# Fitting a helical minibinder to an acidic, partly greasy surface

How does a binder grip a surface where carboxylates lie beside aromatic rings? Covering the rings sheds water favorably, but covering a charge is costly unless a polar partner replaces that water. This is the problem posed by the strands and loops of our target, an Activator of Hsp90 ATPase homologue 1/2-like C-terminal domain-containing protein from Pseudomonadota.

Target sequence: MKIITETKIPAPLDVVWHAFNDPNDILQWDSCGEWHTITASNDLKVGGLLELRIESKVGKSGFDFAAIYTQVETNRLIEWRQMDDDRLIRVDFSENGTGTIVRQTFNADPTIPSNEERADWQGVLDNFGRYVTAKHNI

Starting 79-residue binder: SEEIIALAEAYRFRVEHLERYKEQVAAMIADVLENKDNMSEKERDKLAHYLRIYARTVRRLERKKELYAIVKPLAEAAS

Here is the predicted structure of the unmutated complex.
């Protein structure tokens, strides 16, 4: 089963692409519910590593996330393989009028109800969209 | 060959990541269990989710270790 999440952001594609991939921006928007990213490094090329330290906002628990990029096409497409579960995550960037559409596509985790997983991923993507909108319009 | 050496390094990296991740998930489980006698439904759901992640991580780690054990000596012989 595939999960697709999507948001439209009133900002130019190159602005959206930069904010999605720049470690300093990731630290600002990669937050949802209990969890937030406190360190990020991103070698944005095929075979490069995306590495995050993710911690609980309320406790002292945390975990490391790592992924390897399998596709990188500037301003259009990224795809990575997650070290935790070997899943491929595809992210497409496209222009739509004066805005940018960001779409995430991946196979659902069979250990989680798919509607709950989709809502979690969509929540982070919505937070990203709010971040870019606020930053770009100031 | 250089191919077998690169493969061994990739498996070593994955094994090390999964070992660390397993310990991190175990710590997350321990945090939830601090209130095991008065867990909310949300906390119980979180625990069940973390236990499934932990079990999956253990299985994946065992499999990657088996593959690394095969590749490592071949890479050492090639180097």
């Amino acid at each position: 089963m595939k999960i697709i999440t999507e948001t439209k952001i009133p900002a130019p594609l190159d602005v959206v692409w930069h904010a999605f991939n720049d470690p300093n921006d990731i630290l600002q928007w990669d937050s949802c519910g209990e969890w937030h990213t406190i360190t990020a490094s991103n070698d944005l090329k095929v075979g490069g590593l995306l590495e995050l330290r993710i911690e609980s906002k309320v406790g002292k628990s945390g975990f490391d996330f790592a992924a390897i990029y399998t596709q990188v096409e500037t301003n259009r497409l990224i795809e990575w393989r997650q070290m935790d579960d070997d899943r491929l995550i595809r992210v497409d960037f496209s222009e739509n009028g004066t805005g940018t559409i960001v779409r995430q596509t991946f196979n659902a985790d069979p250990t989680i109800p798919s509607n709950e997983e989709r809502a979690d991923w969509q929540g982070v993507l919505d937070n990203f969209g709010r971040y870019v909108t606020a930053k770009h319009n100031i | 060959s250089e191919e077998i050496i690169a493969l061994a390094e990739a498996y070593r990296f994955r094994v090390e990541h999964l070992e660390r991740y397993k310990e991190q998930v175990a710590a997350m489980i321990a945090d939830v269990l601090e209130n095991k006698d008065n867990m909310s439904e949300k906390e119980r759901d979180k625990l069940a989710h973390y236990l499934r992640i932990y079990a999956r991580t253990v299985r994946r780690l065992e499999r990657k270790k088996e593959l690394y054990a095969i590749v490592k000596p071949l890479a050492e012989a090639a180097s």

Every structure and binding outcome here is computed rather than measured. Each variant is built on and compared with the incumbent, the best design so far. Edited residues always belong to the binder.

## Tyrosine 50 to leucine

Tyr50, on helix 2, only grazes target Glu34 and Trp35. With leucine here, the design is predicted to be a far poorer binder than the incumbent. Leu50 makes no lasting contact, but losing so light a touch does not explain the drop.

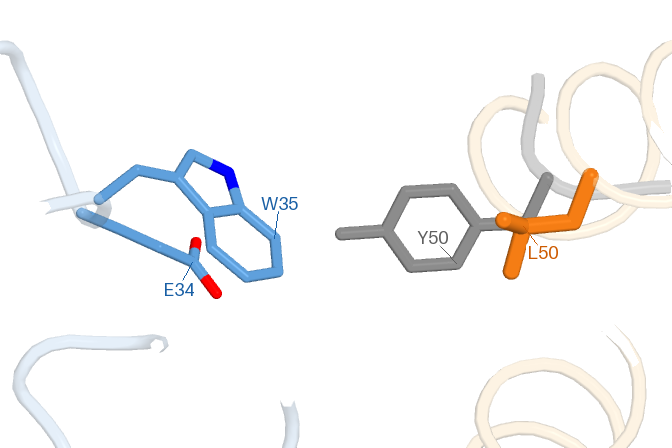
Tyrosine 50 to leucine near target Glu34 and Trp35, with the old side chain gray, the new one orange and target residues blue. In every panel, a dashed line is a polar contact in that particular model; the text counts only contacts that most of the models share.

## Leucine 18 to phenylalanine, glutamine 24 to valine, lysine 46 to histidine, arginine 56 to methionine

On helix 1, Leu18 brushes target Met83 and Asp84, while Gln24 lies against target Phe63 and hydrogen-bonds to Asp64. On helix 2, Lys46 and Arg56 form salt bridges with target Glu34 and Asp109, respectively. Together, the edits severely impair predicted binding. No reliable complex emerges, perhaps because several polar partners vanish at once.

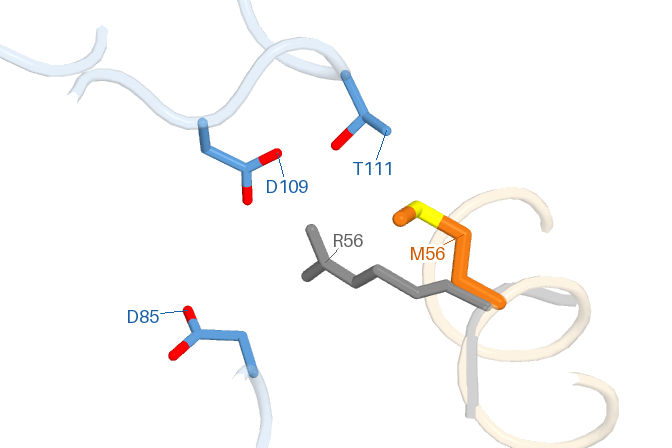
Arginine 56 to methionine, overlaid on the incumbent's pose near target Asp85, Asp109 and Thr111.

## Arginine 52 to phenylalanine, arginine 56 to phenylalanine

Arg52 touches target Thr111 and hydrogen-bonds to its backbone; Arg56 pairs with target Asp109. This variant is expected to leave the binder much less able to bind. Both rings rest on Thr111, and binder Arg60 loses its hydrogen bond to the target's Asp84 backbone. Packing apparently cannot replace the combined polar contacts.

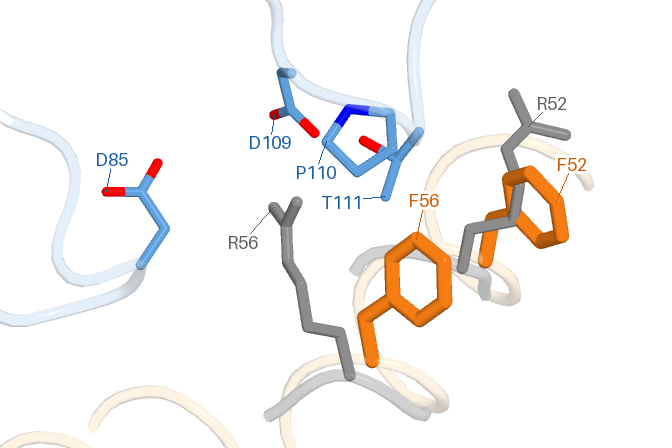
Arginines 52 and 56 to phenylalanine, near target Asp109 and Thr111.

## Histidine 49 to arginine

His49, on helix 2, leans on target Ile112. The variant is modelled as a better binder and becomes the incumbent. Arg49 keeps that contact, forms a salt bridge with target Asp109, and touches and hydrogen-bonds to Thr111, which binder Ile53 now also meets. A longer, reliably positive side chain probably suits this acidic loop.

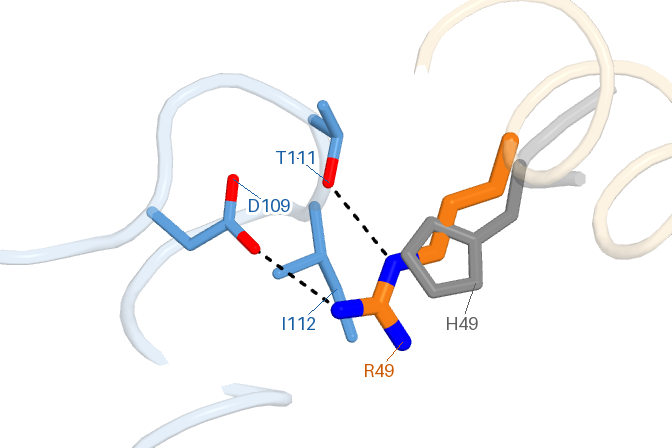
Histidine 49 to arginine, near target Asp109, Thr111 and Ile112.

## Methionine 28 to phenylalanine

Met28, on helix 1, nestles against target Trp35, Ser61 and Phe63. The prediction for phenylalanine is on par with the incumbent, which stays. The ring keeps the same partners, suggesting that either large nonpolar group serves, although binder Arg52 stops packing against target Thr111.

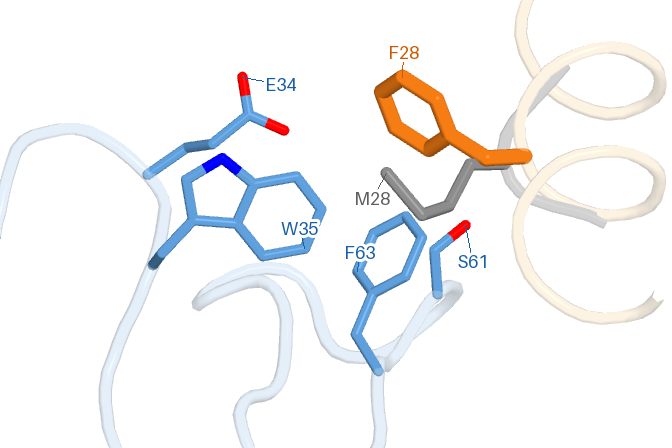
Methionine 28 to phenylalanine, near target Trp35, Ser61 and Phe63.

## Methionine 28 to valine, tyrosine 50 to phenylalanine

Met28 covers the target's Trp35 and Phe63, while Tyr50 skims the edge of that patch. These edits sharply impair modelled binding, leaving no dependable placement. Valine's short reach or the missing tyrosine hydroxyl could be responsible.

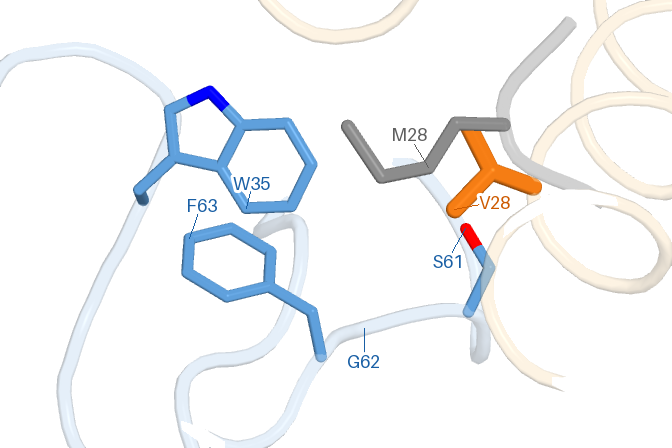
Methionine 28 to valine, near target Trp35, Ser61 and Phe63.

## Arginine 56 to asparagine

Arg56 offers its positive charge to target Asp109. Asparagine is expected to leave the binder less able to bind. It merely brushes target Thr111, and binder Arg14 and Arg60 each lose a contact with target Asp86. A short, neutral amide seems a poor substitute for the salt bridge.

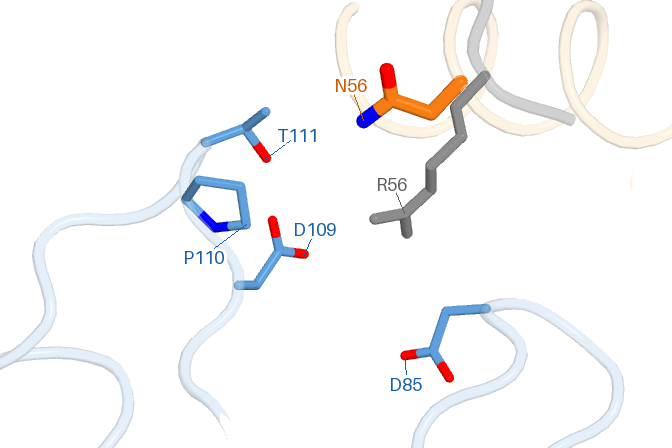
Arginine 56 to asparagine, near target Asp109 and Thr111.

## Alanine 27 to tyrosine, tyrosine 50 to tryptophan

Ala27, on helix 1, grazes target Ser61, as Tyr50 does target Glu34 and Trp35. The variant is computed to be a far worse binder than the incumbent. Trp50 settles against Trp35, Tyr27 finds no stable partner, and binder Arg49 and Ile53 lose packing with target Thr111. The added bulk may shift helix 2.

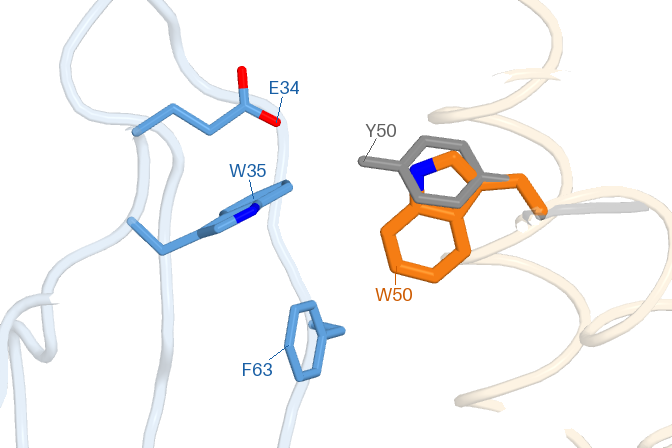
Tyrosine 50 to tryptophan, near target Glu34, Trp35 and Phe63.

## Arginine 56 to histidine

Arg56 still bridges to target Asp109 in the incumbent. With histidine, the prediction is a poorer binder. His56 rests on target Thr111, while binder Arg49 loses packing there and binder Arg60 loses target Asp86. Like asparagine, histidine is shorter and mostly neutral, suggesting that this position needs reach and charge.

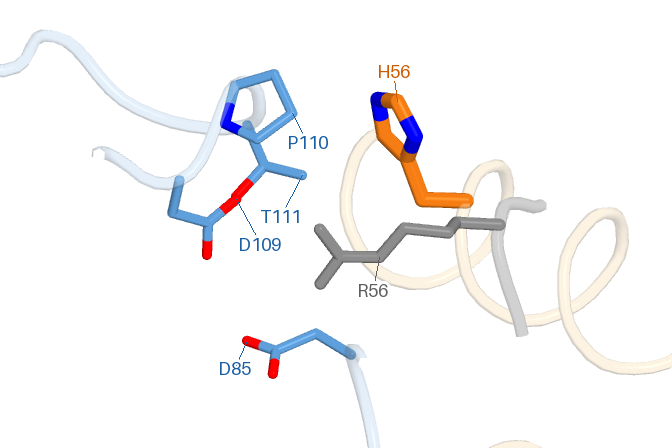
Arginine 56 to histidine, near target Asp109 and Thr111.

## Arginine 14 to threonine, arginine 60 to leucine

Both arginines pair with target Asp86. Arg14, on helix 1, also touches target Met83; Arg60, on helix 2, lies against target Asp85 and Asp86 and hydrogen-bonds to the Met83 and Asp84 backbone. The edits improve predicted binding, and both carry forward.

Thr14 and Leu60 retain the packing without the polar bonds, and binder His17 gains contact with target Asp64. Relief of crowding among positive charges may help, but neither edit can be credited alone.

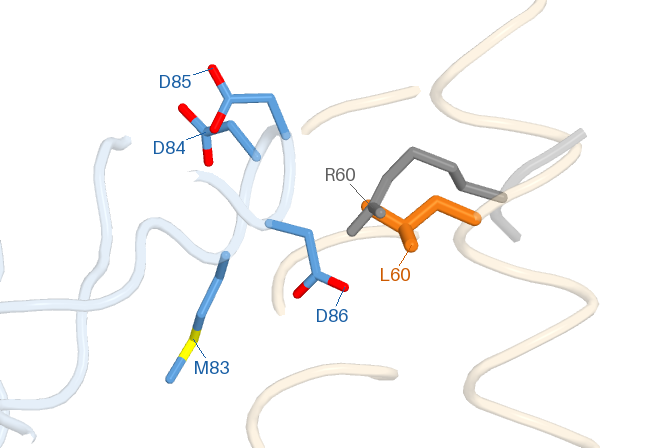
Arginine 60 to leucine, near target Met83 through Asp86.

## Glutamine 24 to methionine, glutamate 34 to isoleucine, arginine 49 to glutamine, leucine 60 to methionine

Gln24 engages target Phe63 and Asp64, Arg49 the target's Asp109 loop, and Leu60 target Asp85 and Asp86. The binder's own Glu34, on helix 1, has no regular partner. This variant is expected to be far less able to bind. It docks unconvincingly, plausibly through lost polar bonds at positions 24 and 49.

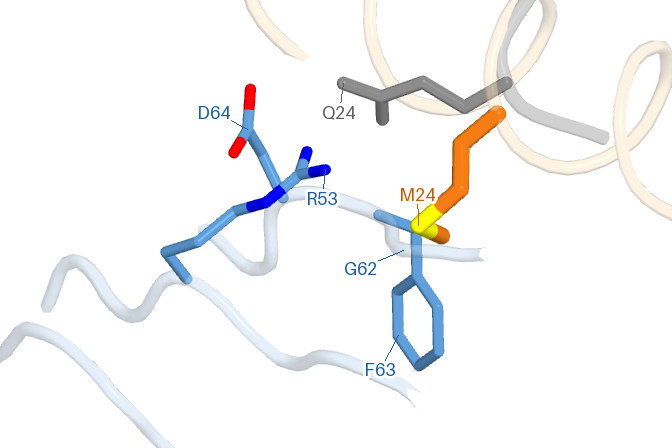
Glutamine 24 to methionine, overlaid on the incumbent's pose near target Phe63 and Asp64.

## Phenylalanine 13 to leucine, aspartate 31 to glutamate, aspartate 45 to lysine, isoleucine 53 to valine

On helix 1, Phe13 covers target Leu49, Ala66 and Met83, and Asp31 hydrogen-bonds to target Ser61. On helix 2, Asp45 has no lasting contact and Ile53 meets target Thr111. The variant is modelled as a better binder, so all four edits enter the incumbent.

Leu13 keeps only Leu49, Val53 keeps Thr111, and Lys45 remains unengaged. Glu31 adds hydrogen bonds to the target's Lys60 and Ser61 backbone, while binder His17 and Arg56 gain packing against target Asp84 and Asp85, respectively. Glutamate's extra reach may contribute, though it is not tested alone.

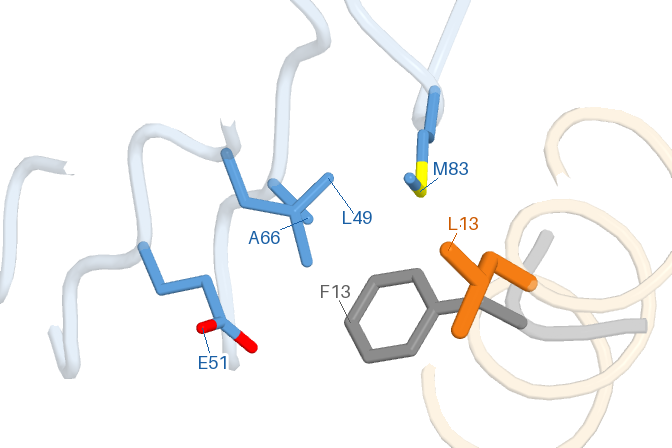
Phenylalanine 13 to leucine, near target Leu49, Ala66 and Met83.

## Leucine 18 to alanine, tyrosine 21 to arginine, glutamate 31 to isoleucine, tyrosine 50 to lysine

Leu18 and Tyr21, on helix 1, touch target Asp84, and Tyr21 also meets target Phe63. Glu31 holds the target's Ser61 loop, and Tyr50 skims target Trp35. The prediction is a far poorer binder than the incumbent. With no trustworthy bound structure, the cause is unclear, though lost packing and hydrogen bonds are candidates.

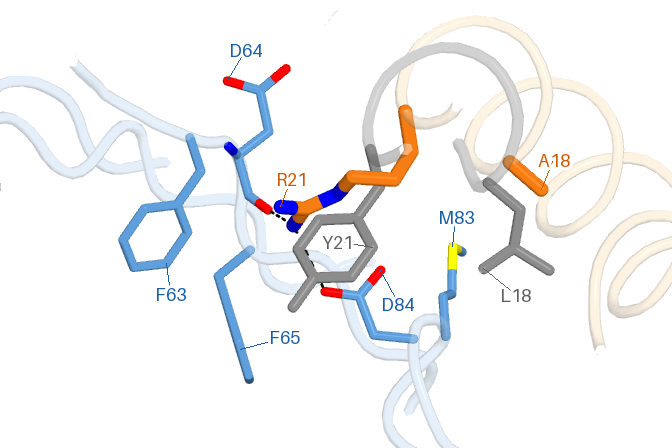
Tyrosine 21 to arginine and leucine 18 to alanine, near target Phe63, Met83 and Asp84.

## Lysine 45 to arginine, arginine 52 to methionine

Lys45 lacks a steady partner, while Arg52 bonds to the backbone of target Thr111. The edits have essentially no effect on predicted binding and are not kept. Met52 still lies against Thr111, though binder Arg56 loses target Asp85. The hydrogen bond appears dispensable.

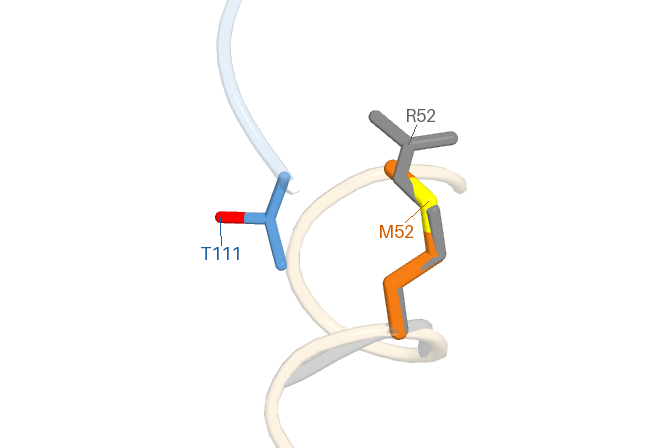
Arginine 52 to methionine, beside target Thr111.

## Glutamine 24 to tyrosine, alanine 27 to glutamine, glutamate 31 to glutamine, arginine 56 to histidine

Gln24, Ala27 and Glu31 face the target stretch from Lys60 to Asp64; Arg56 meets target Asp85 and Asp109. The variant is expected to be much less able to bind, and its placement is uncertain. His56, already unfavorable alone, probably contributes.

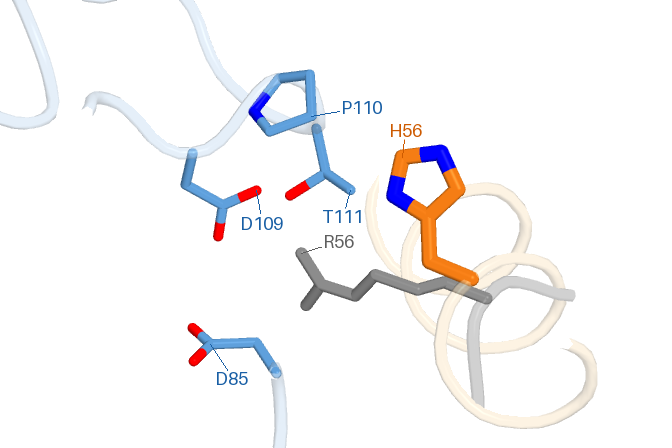
Arginine 56 to histidine, overlaid on the incumbent's pose near target Asp85 and Asp109.

## Glutamine 24 to arginine

Gln24 rests on target Phe63 and hydrogen-bonds to both the backbone and side chain of Asp64. The arginine variant is computed to be a far worse binder, with no credible docking. Glutamine's amide both donates and accepts hydrogen bonds; arginine's longer side chain only donates, which may explain why complementary charge is not enough.

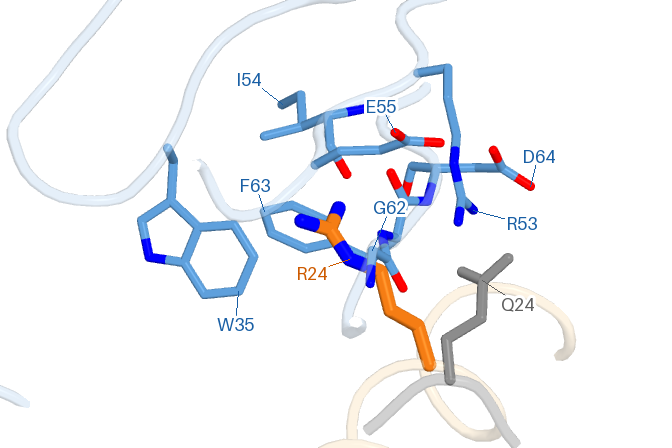
Glutamine 24 to arginine, overlaid on the incumbent's pose near target Arg53, Phe63 and Asp64.

## Glutamate 43 to aspartate, valine 53 to isoleucine, glutamate 62 to lysine, leucine 67 to glutamate

Of these helix 2 residues, only Val53 consistently touches the target, at Thr111. The prediction is on par with the incumbent, which stays. Ile53 keeps that contact, and binder Arg63 gains a salt bridge to target Asp86. The other edited positions remain unengaged, which probably explains their tolerance.

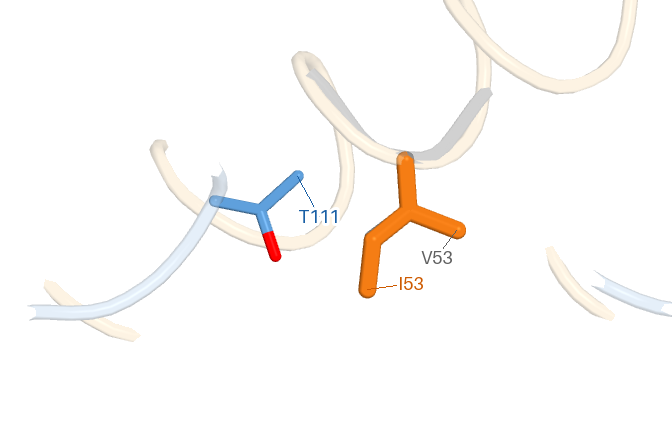
Valine 53 to isoleucine, beside target Thr111.

## Serine 1 to glycine, arginine 52 to methionine

Ser1, at the chain's start, has no persistent contact; Arg52 touches and hydrogen-bonds to target Thr111. These edits leave modelled binding about unchanged and are not adopted. Gly1 stays free, and binder Arg56 again loses target Asp85. Met52 preserves the packing on Thr111, which seems sufficient.

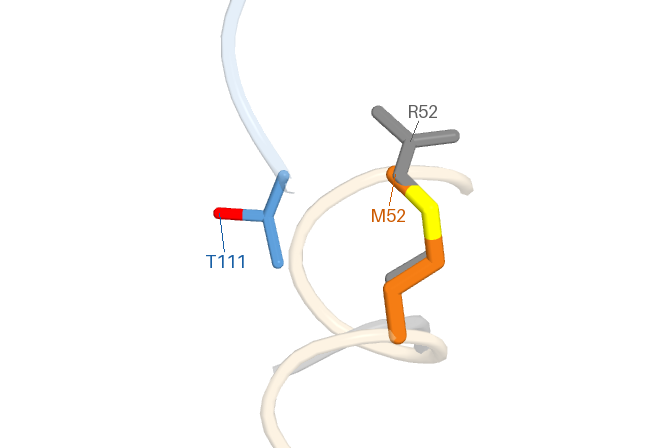
Arginine 52 to methionine, next to target Thr111.

## Lysine 65 to arginine

Lys65, on helix 2, makes no sustained target contact. Arginine is expected to leave the binder just as able to bind, so the incumbent stands. Binder Glu31 gains contact with target Gly59, but Arg65 finds no partner, consistent with a mild swap outside the interface.

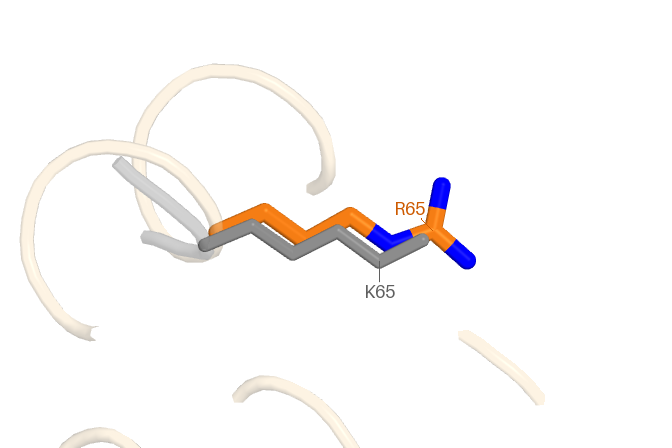
Lysine 65 to arginine, with no target residue close enough to draw.

## The resulting design

The best design combines phenylalanine 13 to leucine, arginine 14 to threonine, aspartate 31 to glutamate, aspartate 45 to lysine, histidine 49 to arginine, isoleucine 53 to valine and arginine 60 to leucine. It is predicted to bind far better than the start, with a confidently modelled interface.

Final sequence: SEEIIALAEAYRLTVEHLERYKEQVAAMIAEVLENKDNMSEKERKKLARYLRVYARTVRLLERKKELYAIVKPLAEAAS

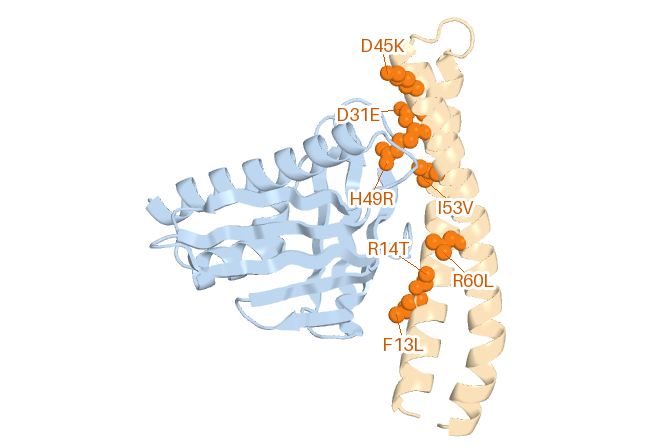
The final complex, with the target pale blue, the binder pale orange and side chains that differ from the start as orange spheres.

## What this target wants

On binder helix 1, the predictions favor glutamine at 24 for target Asp64 and a large nonpolar residue, methionine or phenylalanine, at 28 for target Trp35 and Phe63. Binder His17, Arg20 and Tyr21 fill out this face, and Glu31 bonds to the target's Ser61 loop, though none is tested alone.

On helix 2, they favor arginines at 49 and 56 for target Asp109, while binder Lys46 and Lys64 pair with target Glu34 and Asp86. Positive charge is not required everywhere: methionine at 52, valine or isoleucine at 53, and leucine at 60 together with threonine at 14 all serve.

The predictions argue against arginine at 24, asparagine or histidine at 56, and paired phenylalanines at 52 and 56. They also favor keeping binder Tyr50: despite its faint contact with the target, every variant that replaces it fares far worse.